The chemical problem at this site is one of mixed character. Acidic and basic side chains lie close together on a helix, the neighbouring strands and a connecting loop, with a small greasy patch at one end of the helix. A binder has to satisfy charges of both signs without burying any of them unpaired, and must still find enough nonpolar surface to hold on to. The target is a nitroreductase family deazaflavin-dependent oxidoreductase from Gammaproteobacteria, and the sequence shown may be one domain of it. The binder is an antibody Fv, with heavy-chain residues marked H: and light-chain residues L:, numbered sequentially along each chain. Structures and binding outcomes alike are computed estimates; none has been measured.

Target sequence: MNYKTFSKFHTWVYRASGGLIMGSVGAGRRVLLLNARGRKSGALRTTPLVYMADGERFVVYGSNSGSETPPAWLLNLQANPHAEVEGGKKHIPVKMHIARGEEEARLMPLAHAYNAHWAGYHATAKRHIPLVVLTPEQSDAAAMS

Starting design, the first parent: VH: QVQLQQSRAELARPGASVKMSCKASGYTFTQSAMQWVKQRPGQALEWIGYIVPLNGSTKNNQKFKDKATLTADKSSSTAYMQLSSLTSDDSAVYYCARNQYPHRYWGQGTTLTVSS VL: DIVLTQSPAILSVTPGDSVSLSCRASQSISDDLHWYQQRSHESPRLLITYATIRASGIPSRFSGNGSGTDFTLNINSVETEDFGMYFCQQVYEYPSTFGGGTKLEIK

Computed backbone of the complex, before any changes:
Amino acid sequence: MNYKTFSKFHTWVYRASGGLIMGSVGAGRRVLLLNARGRKSGALRTTPLVYMADGERFVVYGSNSGSETPPAWLLNLQANPHAEVEGGKKHIPVKMHIARGEEEARLMPLAHAYNAHWAGYHATAKRHIPLVVLTPEQSDAAAMS
Amino acid sequence: QVQLQQSRAELARPGASVKMSCKASGYTFTQSAMQWVKQRPGQALEWIGYIVPLNGSTKNNQKFKDKATLTADKSSSTAYMQLSSLTSDDSAVYYCARNQYPHRYWGQGTTLTVSS
Amino acid sequence: DIVLTQSPAILSVTPGDSVSLSCRASQSISDDLHWYQQRSHESPRLLITYATIRASGIPSRFSGNGSGTDFTLNINSVETEDFGMYFCQQVYEYPSTFGGGTKLEIK
């Protein structure tokens, strides 16, 4: 299976249905679309990701489905931490950081309880798989609306 | 609304131990870590460590590993810090803190005075 | 341990001035830096989280920038309630550490 083709299909169905279709993947797990600029091309890339809510923030896992290499979206966010989350036809500007220290210690057990696949990847990983936090950006552009 | 209510000021003798408390309200205690910070007069803040009440896990600054013991009681939503083998260097204000977006809260501080 | 060096140690200004406070890390800490204000006899108050994100309830005259090793807290048009101590904190690696502080005082 081609991950690029499947990802494009998932994104298309998600957008066409306003998140009603492919907005969740069972067991209460929800999906968002991450829109980030490619680090080399500058082109906008859209990736559907399972996420855990943390208040208004979105927590995603850099597991690349258990691959030993980091996913492209994580590398893109490390180069430019500003991106957009798309869900339920909302478009939310976000800034990325990697959870470390006490934040990681708090979030990791919650993440593993939320999504058993994440716990599985953690248990077998040959690299540290980061929890990635996407925080809504507040701007003075409350005047933009 | 979130509050971190710390225990009253302590006066202790060298060599003794004290146990301070930090009672949390207004949020789900088990879904947030609690950190502890030391401030001596006129000095920078020093990070002591944190506790994750969900599973009781802790991590201390190596400087404090034999000095501070961090615990939490989920049923009372209270974090504790015990300081042992007190010396005058332990005289300080001690804060508990929850630095979680979008809300950030510090307790009011507990002053410890160690005198002979 | 990562050392955070704040400068200047003391900054004397008149209300209405705009100022910049510096925090320099001994190694790259990405954006993993927080800024705090501590008024006399008060607990620290979070101003800026992760270098650039203003905490809830913080006036827009406060802003942060920087990444890697060099970070700046900006205060546009200092008000009388802004005088006090300012600390930076890194949360990039264990143990978390704080800078020595900048005292903002009235000229």

In this parent, the heavy chain lies mainly over helix residues E102, A105, R106, P109 and L110, while the light chain faces K95, H97 and R100. Each variant below is compared with the parent current at that point.

## Variant 1: L:Y50→P and L:Y92→I

In CDR-L2, L:Y50 packs on H97, hydrogen-bonds to H97 and E103, and makes a backbone hydrogen bond to K95. In CDR-L3, L:Y92 packs on R100. With both substitutions in place, binding to the target drops sharply, per the model, and the parent is retained. Neither new residue settles into a reliable position. Both substitutions remove an aromatic ring, which is a likely cause, though the pair cannot be separated.

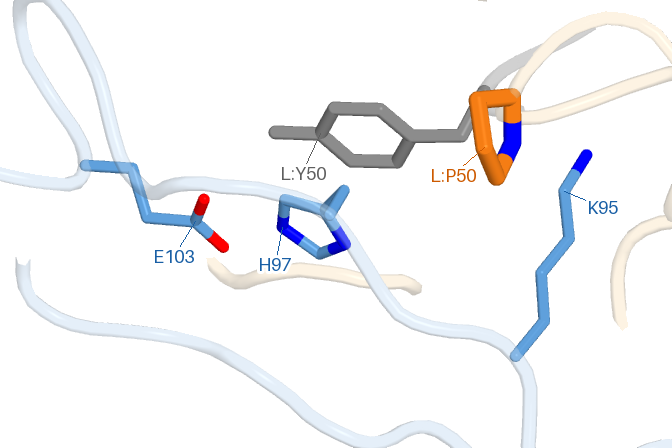
L:Y50→P laid onto the parent's pose, with the old side chain in gray, the new one in orange and target residues K95, H97 and E103 in blue. Only one of the repeated predictions is pictured each time, with dashes for its possible hydrogen bonds; the text counts only contacts that most of the models share.

## Variant 2: H:Y101→L and L:T52→W

H:Y101, in CDR-H3, packs on R57 and T135; L:T52, in CDR-L2, hydrogen-bonds to K95. The expected effect of the two substitutions on affinity is strongly detrimental, so the parent stands. The model gives no trustworthy placement for either residue. Leucine lacks tyrosine's ring and hydroxyl, and tryptophan is far bulkier than threonine and lacks its hydroxyl; either change could be responsible.

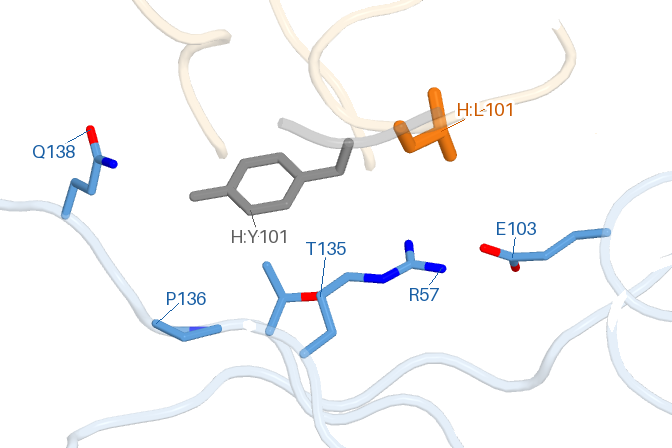
H:Y101→L laid onto the parent's pose, near target residues R57, T135 and Q138.

## Variant 3: L:D31→S and L:D32→N

Both residues sit in CDR-L1. L:D31 packs on K95 and forms a salt bridge with it, and L:D32 forms a salt bridge with R100. When the two aspartates are replaced, contact with the target should strengthen, a plain improvement, and this variant becomes the parent. The contacts do not readily explain it: L:S31 has no lasting contact, L:N32 only grazes I98 and R100, and the backbone hydrogen bond from L:Y50 to K95 is lost, while L:Y92 gains one to R100. Possibly the aspartates cost more to strip of water than their salt bridges repay.

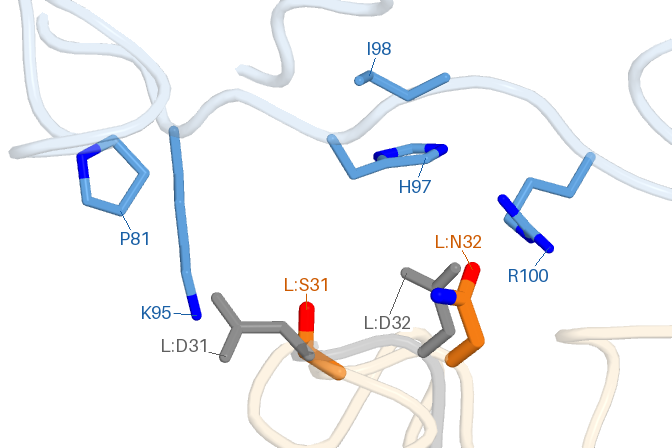
L:D31→S and L:D32→N, near target residues K95, I98 and R100.

## Variant 4: L:R54→L and L:Y92→I

L:R54, in CDR-L2, makes only slight contact with D140. L:Y92 now both packs on R100 and holds it through a backbone hydrogen bond. All told, this variant is predicted to bind the target much more weakly, and the parent is unchanged. Neither side chain is placed with confidence. Isoleucine again takes the ring away from R100, a plausible reason, although the loss of the arginine's charge is not ruled out.

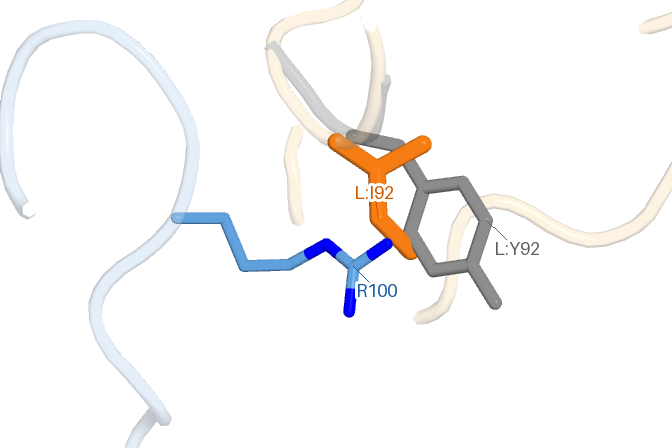
L:Y92→I laid onto the parent's pose, near target residue R100.

## Variant 5: H:Y50→P and H:V52→I

These CDR-H2 neighbours both lie against the helix: H:Y50 packs on E102 and A105, H:V52 on A105. The variant's predicted affinity for the target decreases greatly, and neither substitution is kept. The model cannot fix the new residues in place. Proline removes the tyrosine ring and stiffens the backbone, whereas isoleucine is only slightly larger than valine, so proline is the likelier culprit, but the pair leaves this open.

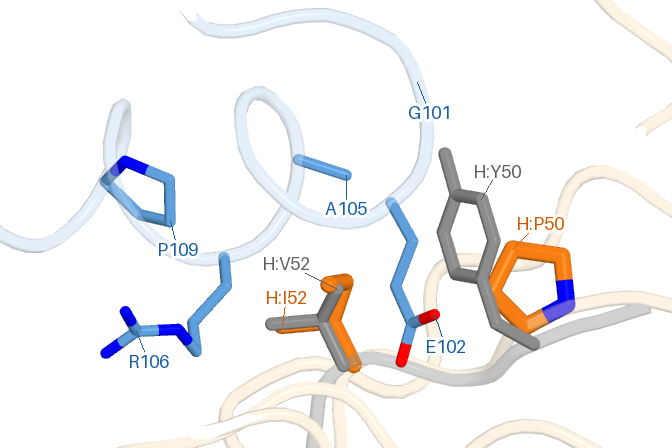
H:Y50→P and H:V52→I laid onto the parent's pose, near target residues E102, A105 and R106.

## Variant 6: L:Y50→N and L:T52→E

L:Y50 packs on H97 and hydrogen-bonds to E103, and L:T52 hydrogen-bonds to K95. With both substitutions, modelled binding to the target falls steeply; the parent stays. No dependable contacts emerge for either residue. Asparagine is polar but has no ring to lay on H97, which may matter most. Glutamate's charge, opposite to that of K95, evidently does not rescue the pair.

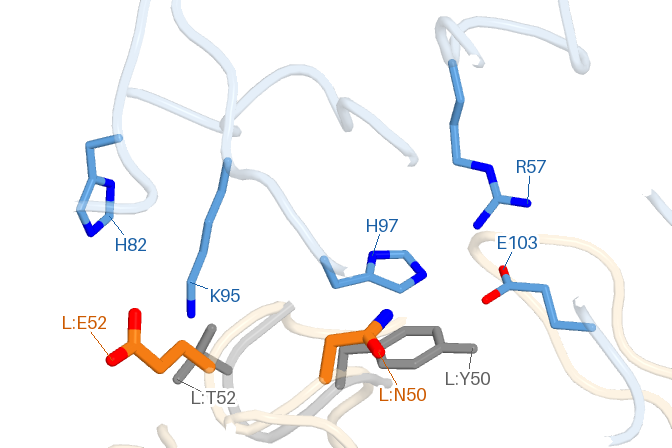
L:Y50→N and L:T52→E, near target residues K95, H97 and E103.

## Variant 7: L:R54→Y and L:Y92→F

L:R54 makes slight contact with D140; L:Y92 packs on R100 and bonds to it through its backbone. No effect on affinity is expected from this pair, and the parent is retained. L:F92 keeps both contacts with R100, and L:Y54 packs on A143. H:N99 also comes to pack on E102, and L:Y50 regains its backbone hydrogen bond to K95. Phenylalanine differs from tyrosine only by the hydroxyl, so the ring is probably what counts at position 92.

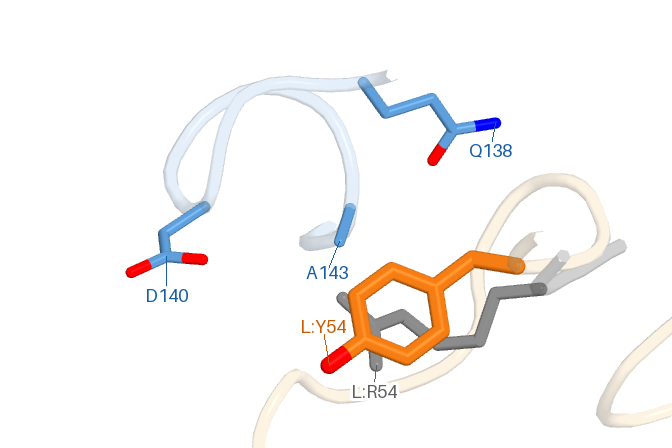
L:R54→Y, near target residues Q138, D140 and A143.

## Variant 8: L:I53→K and L:Y94→R

L:I53, in CDR-L2, packs on T135. L:Y94, in CDR-L3, packs on G101 and hydrogen-bonds to its backbone. When these substitutions are applied, contact with the target should weaken severely, and the parent carries on. Neither long side chain finds a convincing place. Two positive charges are added to a face that already meets K95, R57 and R100, so repulsion is a reasonable suspicion.

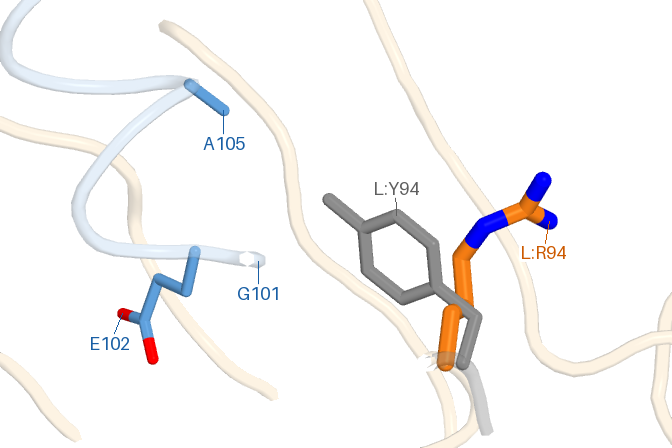
L:Y94→R laid onto the parent's pose, near target residues G101, E102 and A105.

## Variant 9: H:L54→K and H:Y101→W

H:L54, in CDR-H2, packs on P109 and L110, the greasy end of the helix; H:Y101 packs on R57 and T135. All told, the variant is predicted to bind the target far more weakly, and the parent remains. The model is unsure where either residue goes. Lysine sets a charge against a nonpolar patch, a likely penalty, while tryptophan keeps an aromatic ring but is larger than tyrosine.

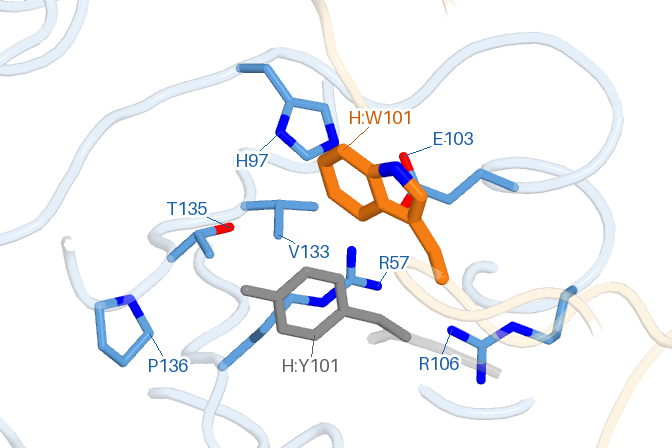
H:Y101→W laid onto the parent's pose, near target residues R57, T135 and P136.

## Variant 10: H:S57→A and L:Y94→D

H:S57, in CDR-H2, has no lasting contact with the target; L:Y94 packs on G101 and hydrogen-bonds to its backbone. The variant's affinity for the target is predicted to increase plainly, and both substitutions enter the parent. H:A57 is equally without contact, and L:D94 merely brushes G101, while H:Y50 now packs on that glycine. The smaller aspartate may leave room for this, but the contacts alone hardly account for the gain.

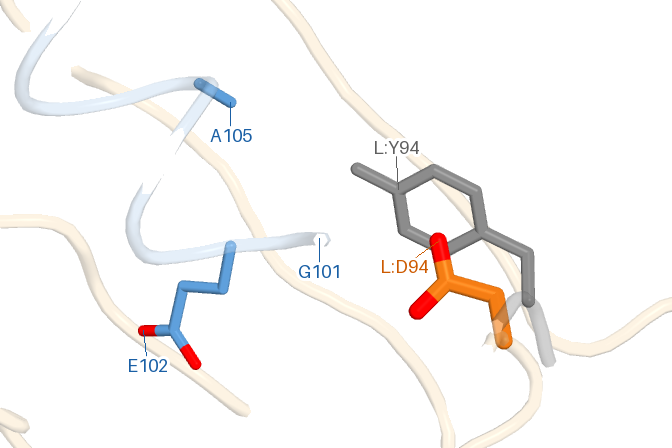
L:Y94→D, near target residues G101, E102 and A105.

## Variant 11: H:N99→S and L:I53→P

H:N99, in CDR-H3, touches E102 lightly, and L:I53 packs on T135. With both substitutions, binding to the target holds steady, per the model, and the parent is kept. H:S99 hydrogen-bonds to E102 and L:P53 still packs on T135. L:Y50 also gains a backbone hydrogen bond to K95, and L:R54 one to the backbone of S139. Proline is nonpolar like isoleucine, which may be why T135 accepts it; the added hydrogen bonds bring no predicted benefit.

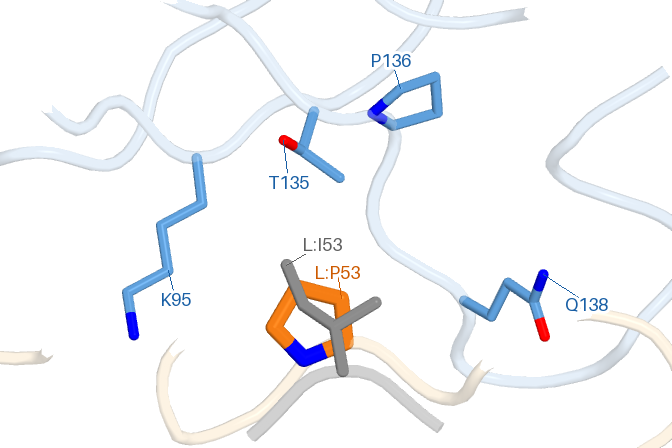
L:I53→P, near target residues K95, T135 and P136.

## Variant 12: H:Y101→E and L:Y50→G

H:Y101 packs on R57 and T135; L:Y50 packs on H97 and hydrogen-bonds to H97 and E103. The predicted effect on affinity is heavily detrimental, and the parent is unchanged. Neither replacement is modelled with any certainty. Two aromatic side chains disappear together, probably too much surface to lose, and a glutamate near R57 does not make up for it.

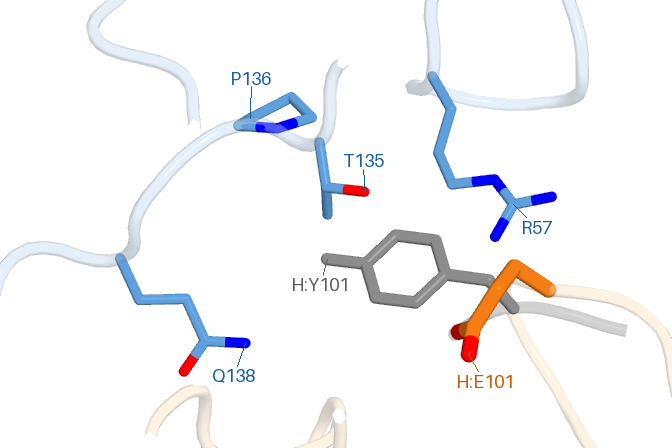
H:Y101→E laid onto the parent's pose, near target residues R57, T135 and P136.

## Variant 13: L:I53→V and L:Y92→V

L:I53 packs on T135, and L:Y92 holds R100 by packing and a backbone hydrogen bond. When both become valine, contact with the target should weaken markedly, so the parent stays. The model offers no firm position for either. Losing the ring at position 92 is the likelier cause, since phenylalanine is tolerated there, but the smaller trim at position 53 may contribute.

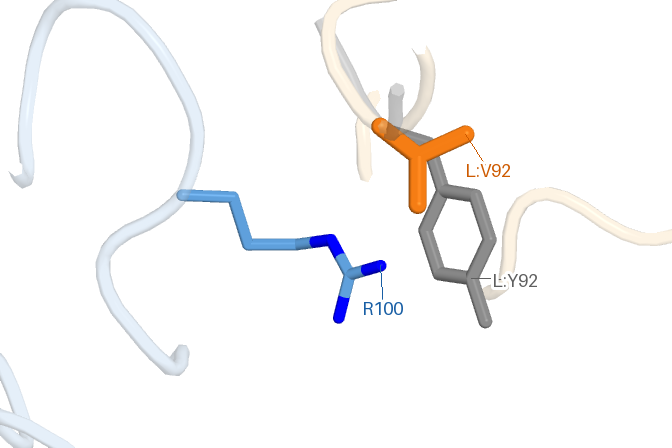
L:Y92→V laid onto the parent's pose, near target residue R100.

## Variant 14: H:A33→S and H:H103→R

H:A33, in CDR-H1, packs on E102 and R106; H:H103, in CDR-H3, has no lasting contact. All told, the variant is predicted to bind the target more strongly, by a plain margin, and becomes the parent. H:S33 keeps the packing and adds a hydrogen bond to E102. H:R103 remains without contact, and a salt bridge between L:R54 and D140 is lost. The serine hydroxyl offers a simple explanation, though the pair is not separated.

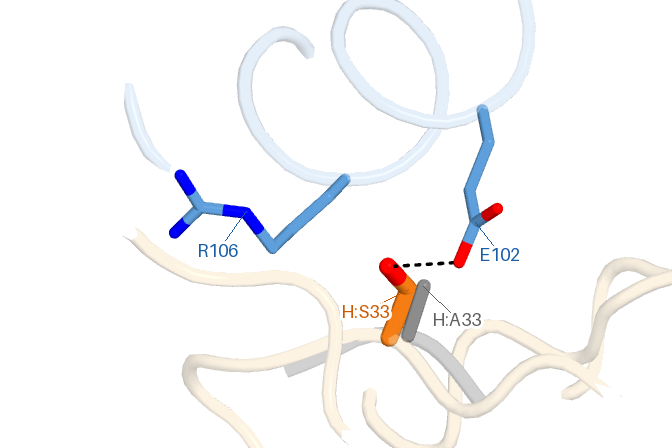
H:A33→S, near target residues E102 and R106.

## Variant 15: H:Q35→E and L:I53→P

H:Q35, in CDR-H1, lightly touches E102; L:I53 packs on T135. The variant's predicted affinity for the target decreases greatly, and the parent is retained. Neither residue is confidently placed. L:I53→P is tolerated in variant 11, albeit in a slightly different parent, so suspicion falls on the glutamate, which brings a second negative charge close to E102.

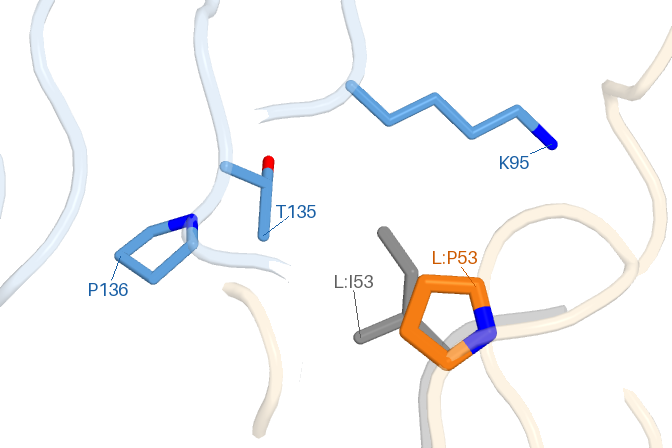
L:I53→P laid onto the parent's pose, near target residues K95, T135 and P136.

## Variant 16: H:S33→G and L:S31→T

H:S33 packs on E102 and R106 and hydrogen-bonds to E102; L:S31 now hydrogen-bonds to K95. With both substitutions, computed binding to the target drops sharply, and the parent holds. The new residues have no reliable placement. Glycine has no side chain with which to reach E102, a probable loss, while threonine keeps the hydroxyl but adds bulk.

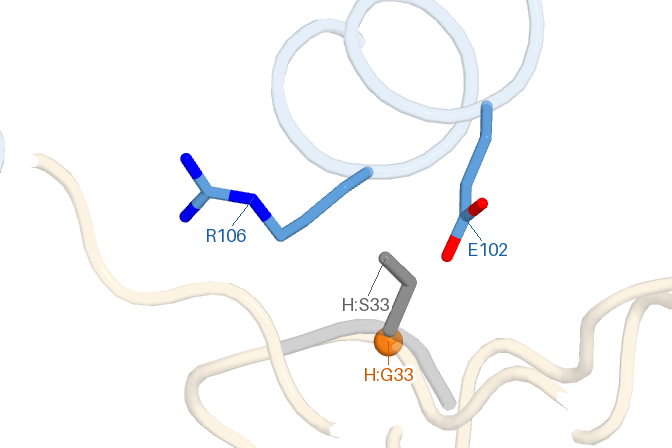
H:S33→G laid onto the parent's pose, near target residues E102 and R106.

## Variant 17: H:L54→M and L:Y50→E

H:L54 packs on P109 and L110; L:Y50 packs on H97 and hydrogen-bonds to H97 and E103. The expected effect on affinity is strongly detrimental, and the parent is unchanged. Neither side chain is positioned with confidence. Methionine is still nonpolar, so the likelier fault is the glutamate, which loses the ring and sets a negative charge near E103.

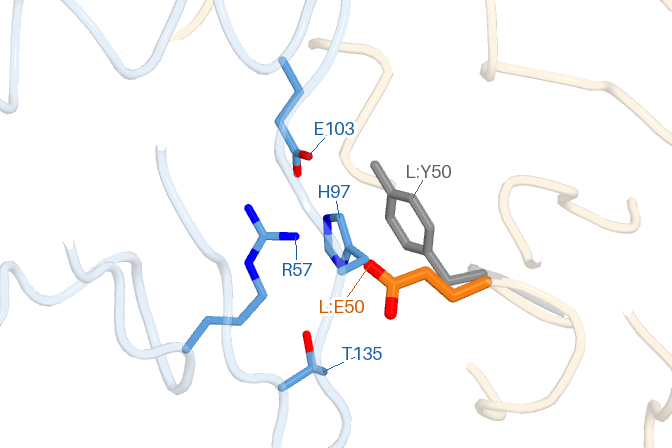
L:Y50→E laid onto the parent's pose, near target residues H97, E103 and T135.

## What this target asks of a binder

The best design overall is variant 14, which carries H:A33→S, H:S57→A, H:H103→R, L:D31→S, L:D32→N and L:Y94→D. It is predicted to bind far better than the starting design, through an interface modelled with moderate confidence.

Final design: VH: QVQLQQSRAELARPGASVKMSCKASGYTFTQSSMQWVKQRPGQALEWIGYIVPLNGATKNNQKFKDKATLTADKSSSTAYMQLSSLTSDDSAVYYCARNQYPRRYWGQGTTLTVSS VL: DIVLTQSPAILSVTPGDSVSLSCRASQSISSNLHWYQQRSHESPRLLITYATIRASGIPSRFSGNGSGTDFTLNINSVETEDFGMYFCQQVYEDPSTFGGGTKLEIK

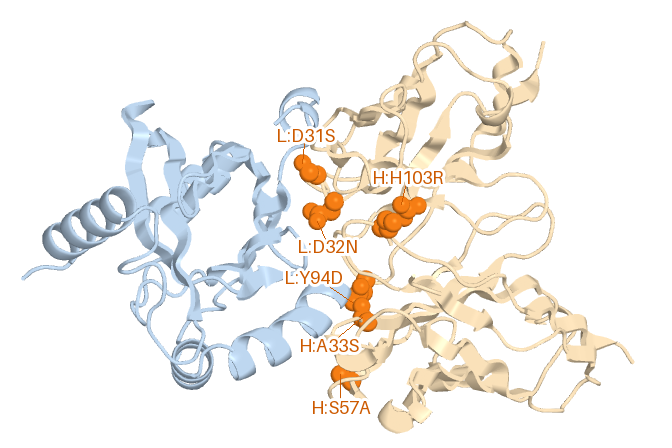
The whole final complex, with the target in pale blue, the binder in pale orange and the side chains that differ from the starting design as orange spheres.

The predictions favor keeping tyrosine at H:101, against R57 and T135, and at L:50, against H97 and E103: every replacement tried at either position fares far worse, though always alongside another substitution. L:92 appears to need an aromatic ring over R100, since phenylalanine serves as well as tyrosine while isoleucine and valine appear only in failing pairs. Leucine at H:54 suits the greasy patch of P109 and L110, and H:Y50 and H:V52 are best left against the helix. L:T52 is also best kept, as neither a bulky nor a charged replacement succeeds in the pairs tried. L:53 calls for a nonpolar residue against T135, with proline acceptable in one setting.

Small polar side chains are favored at H:33, where serine meets E102, and at L:31, where serine meets K95. Uncharged residues at L:31 and L:32 together outperform the original aspartates, despite the salt bridges given up, and aspartate is preferred to tyrosine at L:94, in company with H:S57→A. The predictions advise against adding positive charge near K95 and R100 or negative charge near E102 and E103, though no single substitution isolates either effect.